# Designing a minibinder for an ABM domain-containing protein

Target, an ABM domain-containing protein: MFGTIAKMKFKPGSVEKMQASMKEFEGRQVKGFLFNTVYRSQADPDEVWLVIGFEDEASYRANADNPETDRMARQMQEMMVAPPEWHDGEIVSMQRAEDRART

Starting binder, 75 residues: SFEEFMRAYKEEIFRVLYFDEAPEDEIVERLVRIFGSPETLERFARENAKYFSNMGAFQRRVLRRVAERLEAAAQ

Predicted structure:
Amino acid sequence: MFGTIAKMKFKPGSVEKMQASMKEFEGRQVKGFLFNTVYRSQADPDEVWLVIGFEDEASYRANADNPETDRMARQMQEMMVAPPEWHDGEIVSMQRAEDRART
Amino acid sequence: SFEEFMRAYKEEIFRVLYFDEAPEDEIVERLVRIFGSPETLERFARENAKYFSNMGAFQRRVLRRVAERLEAAAQ
Repeated sequence: MFGTIAKMKFKPGSVEKMQASMKEFEGRQVKGFLFNTVYRSQADPDEVWLVIGFEDEASYRANADNPETDRMARQMQEMMVAPPEWHDGEIVSMQRAEDRART
Repeated sequence: SFEEFMRAYKEEIFRVLYFDEAPEDEIVERLVRIFGSPETLERFARENAKYFSNMGAFQRRVLRRVAERLEAAAQ
């Protein structure tokens, strides 16, 4: 599993618009996509942390070339005040409450 | 020095790539002048890898064109 933790800084008051924009992309079939989780920073309500996981690095890199992904990125860029910071890496562990319930 | 380059141009480079509404050709020309050499572009990308690793298609196309121009000028 491979993915990123992205730091994004938004124009004041734009995080709610960003959330609405992300709903447009819910249910899309993206090759190798596993999950995303979006944090809003407590210290800065205009800062967001996007956590994304893919099956492998190849599927993660291929997603950057997807035209729908590019369209979403451009929509988000219009609401931002700084370039995204990408912290790419291997996902070495992932656990959910339902996974623990199975054991 | 490269530190002086970063201090002078880092903010402008990212503003031009992400937030400037100029035509693509004008953006490419400006960045070619700013970087000046293929070596400076390569070092900038390495020192700022967290911004480069998942750039959008527009930013990647612009930077490819800039790299091609800088390599051609170095010949």

Every structure and binding outcome here is a computer prediction, not a laboratory measurement.

## Y18F/R60K

Adding Y18F/R60K should make predicted binding weaker than in the reference, the best design so far, which here is the starting binder.

In binder helix 1, Phe18 keeps tyrosine's contacts with target Gln77 and Pro83 but loses Pro84. In helix 4, Lys60 preserves arginine's salt bridge to target Asp65 but no longer touches Ala64 or hydrogen-bonds to its backbone. Binder Gln59 also loses its hydrogen bond to target Gln77. Together, these losses seem to outweigh some extra packing by binder Phe19.

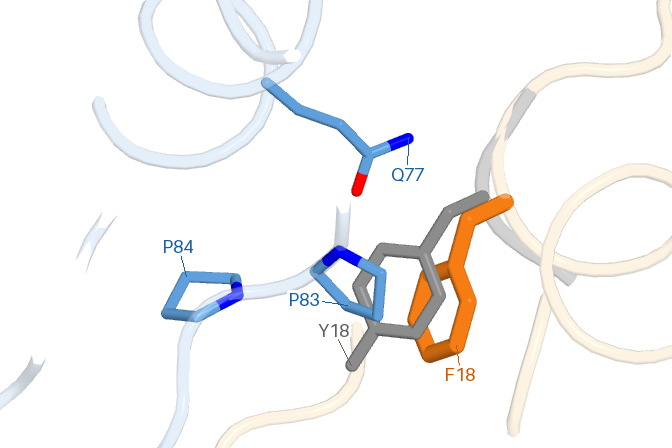
Y18F near target Gln77, Pro83 and Pro84, with the old side chain gray, the new one orange and target residues blue. In every panel, a dashed line is a polar contact in that particular model; a bond that most other predictions lack is treated as absent in the text.

## Y18H/F19I

The prediction for Y18H/F19I suggests far poorer binding, with no reliable placement on the target.

In the reference, binder Tyr18 and Phe19 cover target Gln77 and the loop from Met80 to Pro84. Histidine is smaller and more polar than tyrosine, and isoleucine lacks a flat ring, so the pair may cover this greasy stretch poorly.

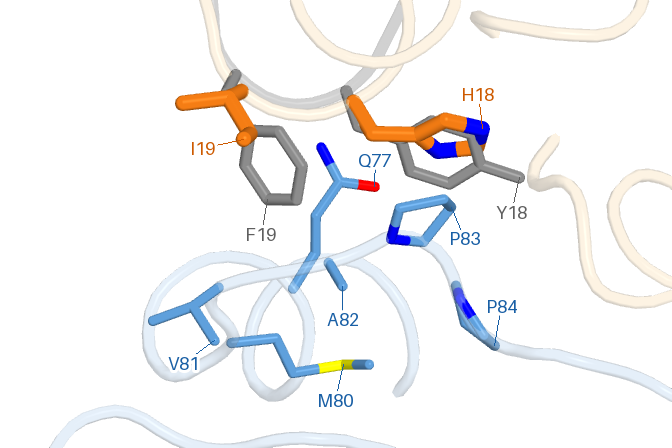
Y18H/F19I laid onto the reference pose, by target Gln77 and Met80 through Pro84.

## F14R/Y18R

Relative to the reference, F14R/Y18R is predicted to bind much worse, and its position is uncertain.

Both original helix 1 rings rest against target Pro83. Aromatic faces pair well with proline, whereas two arginines would bring charge to a nonpolar patch.

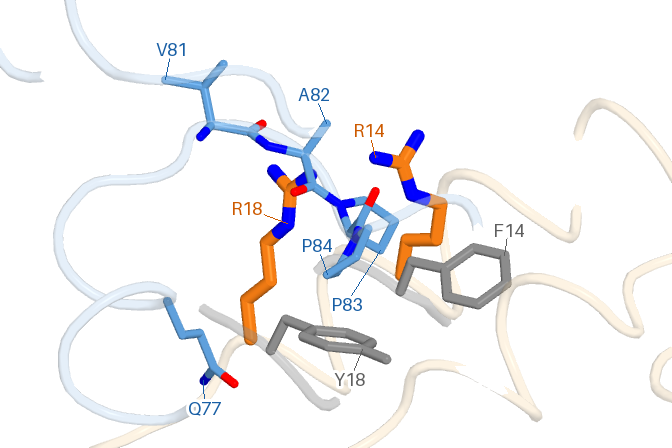
F14R/Y18R laid onto the reference pose, near target Gln77, Pro83 and Pro84.

## Y51H/R60Y

The predicted effect of Y51H/R60Y is strongly unfavorable, leaving no dependable binding pose.

Tyr51, in binder helix 3, lies against target Pro83 and Glu85, and histidine offers them a smaller ring. Tyrosine at binder position 60 cannot form a salt bridge with target Asp65. Either change could be responsible.

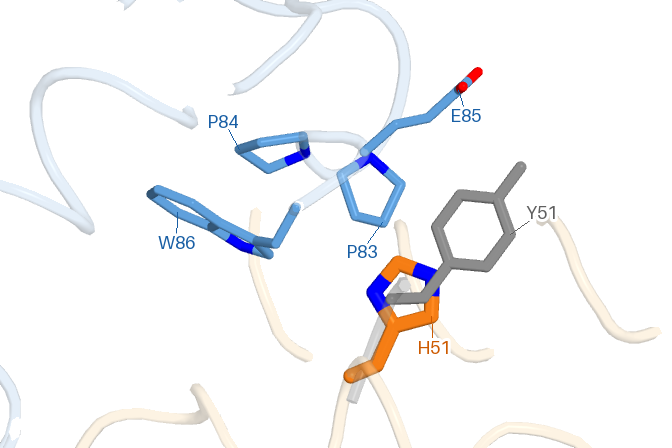
Y51H beside target Pro83, Pro84, Glu85 and Trp86.

## F14Y/F19I

Against the target, F14Y/F19I is predicted to perform far worse than the reference, without a convincing docked position.

Binder position 14 gains only a hydroxyl near target Pro83, while position 19 loses the ring that meets Met80, Val81 and Ala82. Ile19 has now appeared in two large setbacks and is the likelier suspect, though it has not been tried alone.

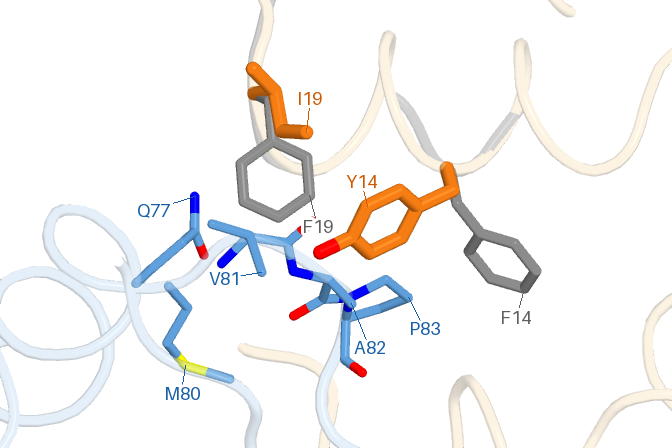
F14Y/F19I laid onto the reference pose, near target Met80 through Pro83.

## V32A/N54S

Modelled binding after V32A/N54S is much worse than the reference's, and the pose is unreliable.

Asn54, in the binder loop after helix 3, leans on target Trp86, which the shorter serine may struggle to reach. Val32 in binder helix 2 has no consistent target contact, so any harm from shrinking it would probably be indirect, perhaps through the fold.

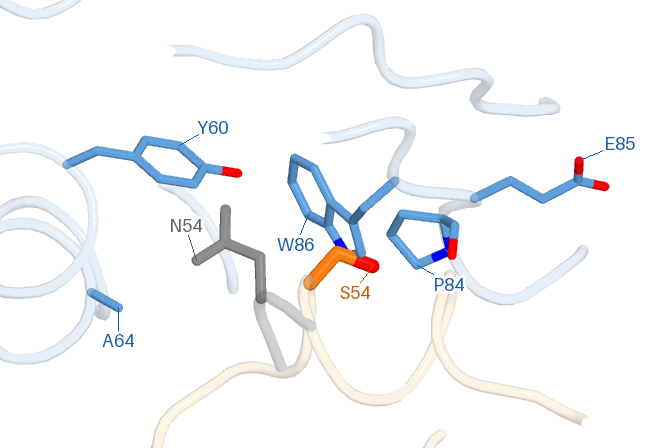
N54S laid onto the reference pose, near target Tyr60, Ala64 and Trp86.

## K50V/A57K

Adding K50V/A57K is expected to make binding tighter, and this candidate becomes the reference.

In binder helix 3, Val50 gives up lysine's salt bridge to target Glu85 but still touches that residue, adds contact with His87, and keeps the backbone-to-backbone hydrogen bond with Trp86. A compact, branched side chain appears to suit this strand.

In binder helix 4, Lys57 retains alanine's backbone hydrogen bond to target Asp70 and now lies against both Asp65 and Asp70. Positive charge plausibly suits these acidic neighbors, although no salt bridge appears. The gain belongs to the pair.

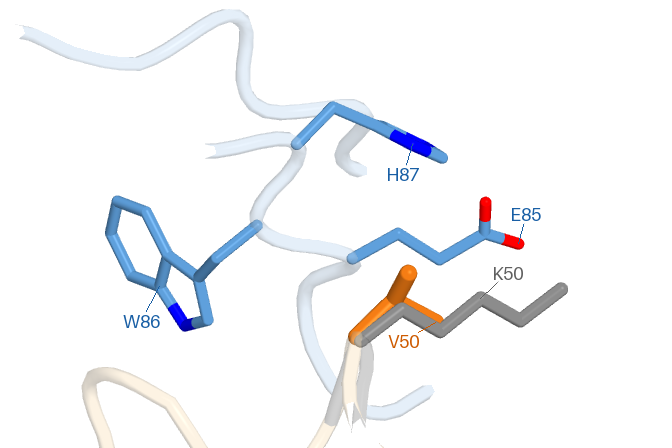
K50V next to target Glu85, Trp86 and His87.

## Y51R/K57A

The prediction for Y51R/K57A suggests far poorer binding, with no trustworthy pose.

In this reference, binder Tyr51 touches target Pro83, Pro84 and Glu85 and hydrogen-bonds to Glu85. Arginine could complement the glutamate but may fit the prolines badly. Returning to Ala57 also removes the binder side chain that reaches target Asp65 and Asp70.

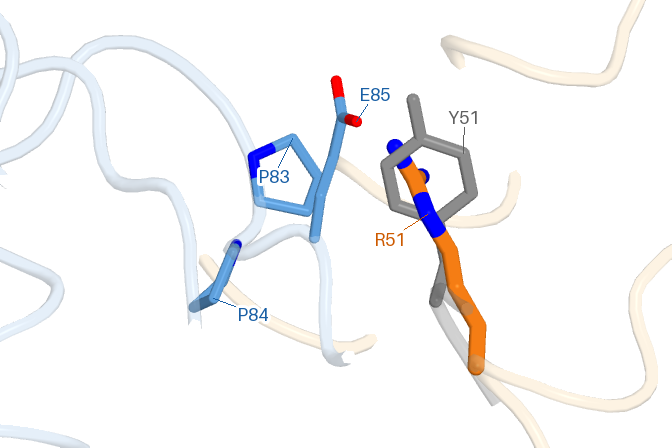
Y51R beside target Pro83, Pro84 and Glu85.

## F19W/S53N

Relative to the reference, F19W/S53N is predicted to bind better, so both mutations carry forward alongside Val50 and Lys57.

Binder Trp19 keeps phenylalanine's contacts with target Met80, Val81 and Ala82, extends to Pro83, and hydrogen-bonds to the backbone of Gln77. Tryptophan offers both a broader face and a ring NH, which phenylalanine lacks.

In binder helix 3, Asn53 keeps the backbone hydrogen bond to target Arg61. It trades serine's hydrogen bond to Asp88 for packing there, and adds a bond to the backbone of Trp86. Binder Tyr51 loses its hydrogen bond to target Glu85, a cost the two mutations apparently cover.

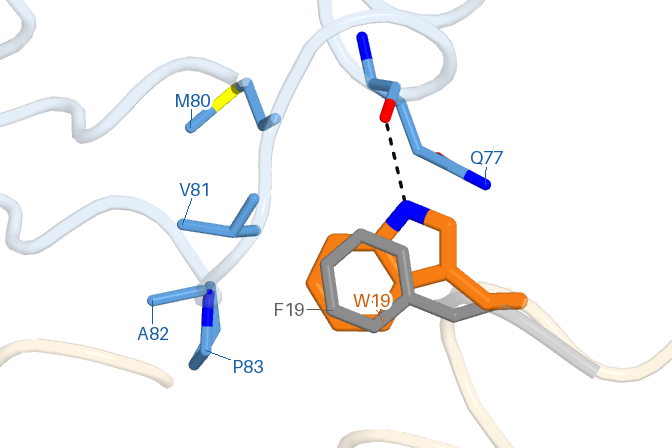
F19W near target Gln77 and Met80 through Pro83.

## Y51K/Q59A

The computed effect of Y51K/Q59A is strongly unfavorable, and the binder's placement is uncertain.

Gln59 in binder helix 4 now only grazes target Gln77, so alanine removes little direct contact. Suspicion falls more on binder Lys51, which puts a flexible, charged chain where a ring meets target Pro83 and Glu85.

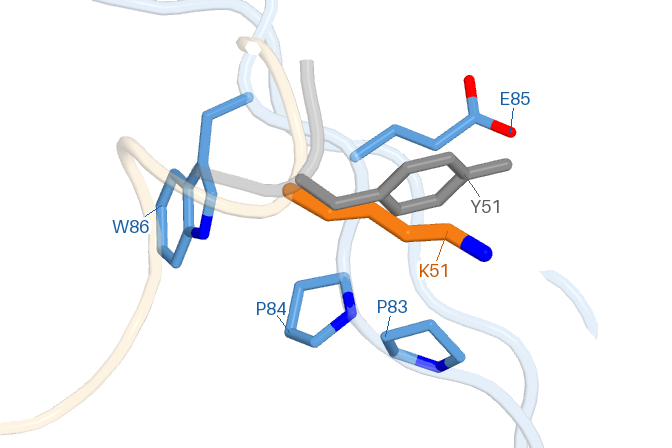
Y51K laid onto the reference pose, by target Pro83 through Trp86.

## W19I/Y51I

Against the target, W19I/Y51I is expected to perform far worse than the reference, with no credible pose.

The binder loses both rings' contact surfaces around target Pro83, and isoleucine cannot supply Trp19's hydrogen bond to the target's Gln77 backbone. Hydrophobicity alone seems insufficient for at least one of these positions.

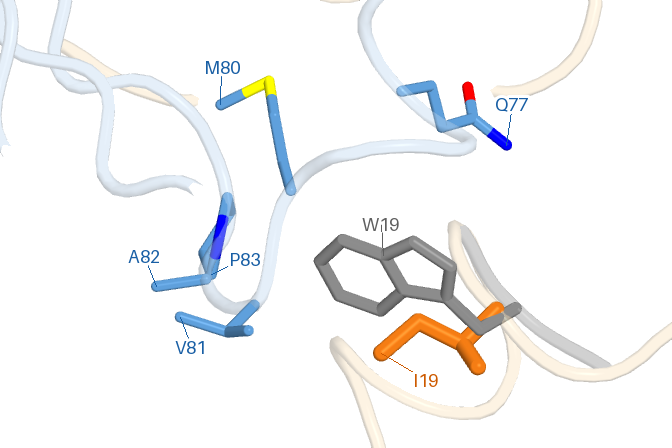
W19I laid onto the reference pose, near target Gln77 and Met80 through Pro83.

## Y18H/Y51K

Predicted binding after Y18H/Y51K falls far below the reference's, and no dependable pose emerges.

The two binder tyrosines reach target Pro83 from different helices. Replacing both with more polar residues probably dismantles much of the aromatic pocket around that proline.

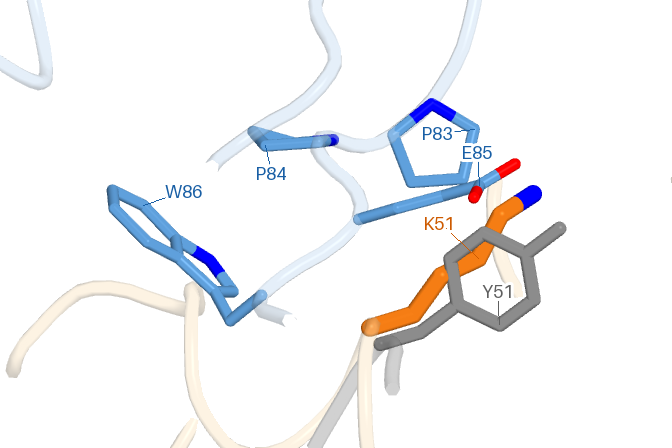
Y51K laid onto the reference pose, beside target Pro83 through Trp86.

## F14Q/R60E

Adding F14Q/R60E is expected to make binding much weaker, leaving the binder without a clear position.

Binder Gln14 removes another ring from target Pro83. Binder Glu60 replaces the arginine that bonds to target Ala64 and Asp65 with a negative charge, which could repel the aspartate. The two effects cannot be separated.

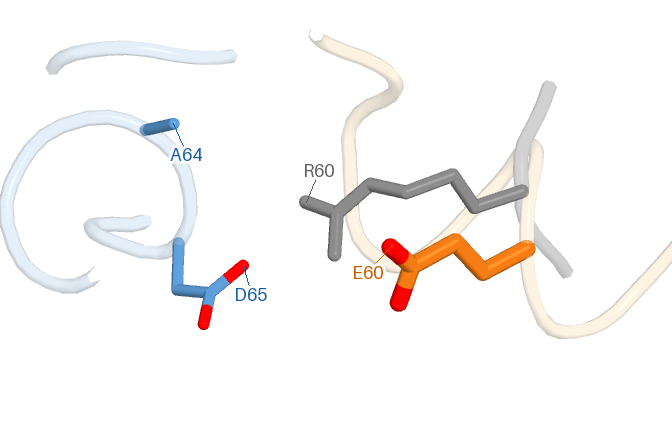
R60E near target Ala64 and Asp65.

## N53S/K57A

The prediction for N53S/K57A suggests poorer binding, though the binder still docks.

Binder Ser53 hydrogen-bonds to target Arg61 and Asp88 and touches Trp86, but lacks asparagine's bond to the Trp86 backbone. Neighboring binder Asn54 loses its own backbone hydrogen bond to Trp86. Binder Ala57 keeps the backbone bond to target Asp70 without lysine's packing. Binder Tyr51 regains its bond to target Glu85, apparently too little to compensate.

Since Ala57 permits a pose here, Arg51 looks like the larger problem in Y51R/K57A.

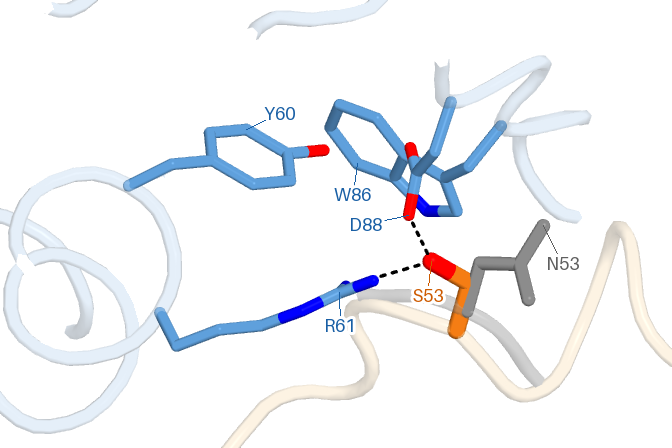
N53S among target Tyr60, Arg61, Trp86 and Asp88.

## Y51F/Q59L

Relative to the reference, Y51F/Q59L is predicted to bind much worse.

Binder Phe51 still meets target Pro83 and Glu85, and binder Leu59 only brushes Gln77, as glutamine does. Elsewhere, backbone hydrogen bonds disappear from binder Tyr18 to target Gln77 and from binder Asn54 to target Trp86. The tyrosine hydroxyl may matter, but the contacts at the mutated positions do not explain so large a drop.

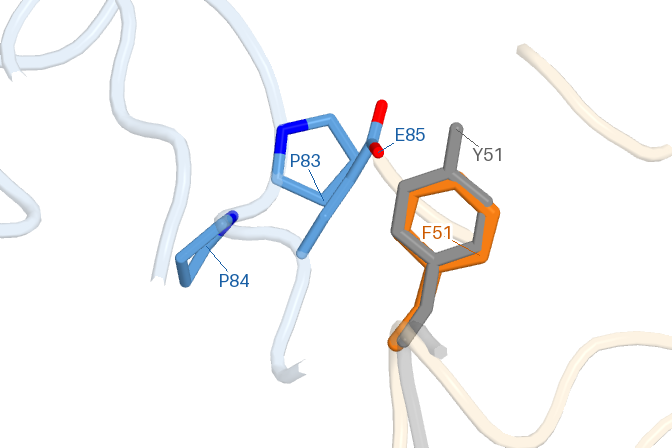
Y51F beside target Pro83, Pro84 and Glu85.

## V50F/Y51H

The predicted effect of V50F/Y51H is strongly unfavorable, with no reliable pose.

Bulky Phe50 may crowd the binder's backbone pairing with target Trp86, where valine fits against Glu85 and His87. But His51 also shrinks the binder ring facing target Pro83, so phenylalanine cannot be singled out.

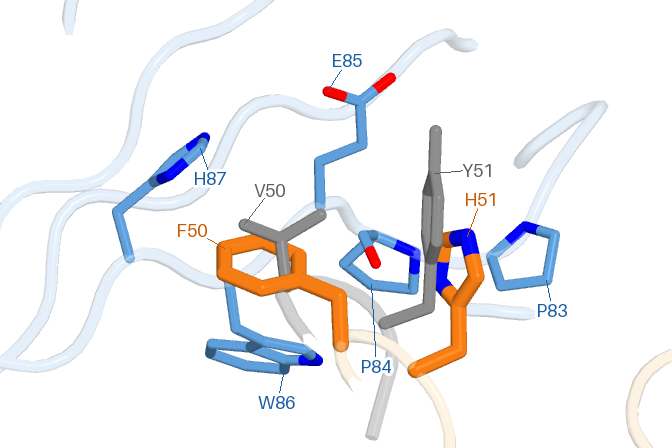
V50F/Y51H along target Pro83 through His87.

## What the target wants from a binder

The best design carries F19W/K50V/S53N/A57K. It is predicted to bind far better than the starting binder, with a confidently modelled interface.

Final binder: SFEEFMRAYKEEIFRVLYWDEAPEDEIVERLVRIFGSPETLERFARENAVYFNNMGKFQRRVLRRVAERLEAAAQ

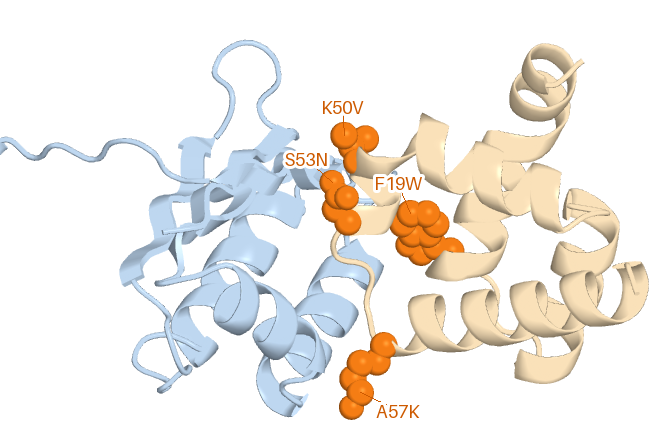
The final complex, with the target pale blue, the binder pale orange and side chains that differ from the start as orange spheres.

The predictions favor an aromatic cluster around target Pro83, built from binder Phe14, Tyr18, Trp19 and Tyr51. Tryptophan at position 19 covers the nonpolar loop while bonding to the target's Gln77 backbone. Every candidate that replaces Tyr51 is predicted to fare far worse, even with phenylalanine.

Along the target's Glu85–Asp88 strand, the predictions favor a compact valine at binder position 50 and asparagines at 53 and 54, all hydrogen-bonding with Trp86. Facing target Asp70 and Asp65, they favor positive side chains: Lys57, and Arg60, which also bonds to the target's Ala64 backbone.

They argue against charged, smaller or nonaromatic replacements in the cluster, against giving up Arg60, and tentatively against bulk at 50 or shorter side chains at 53 and 54. Because all mutations come in pairs, each single-position preference remains an inference.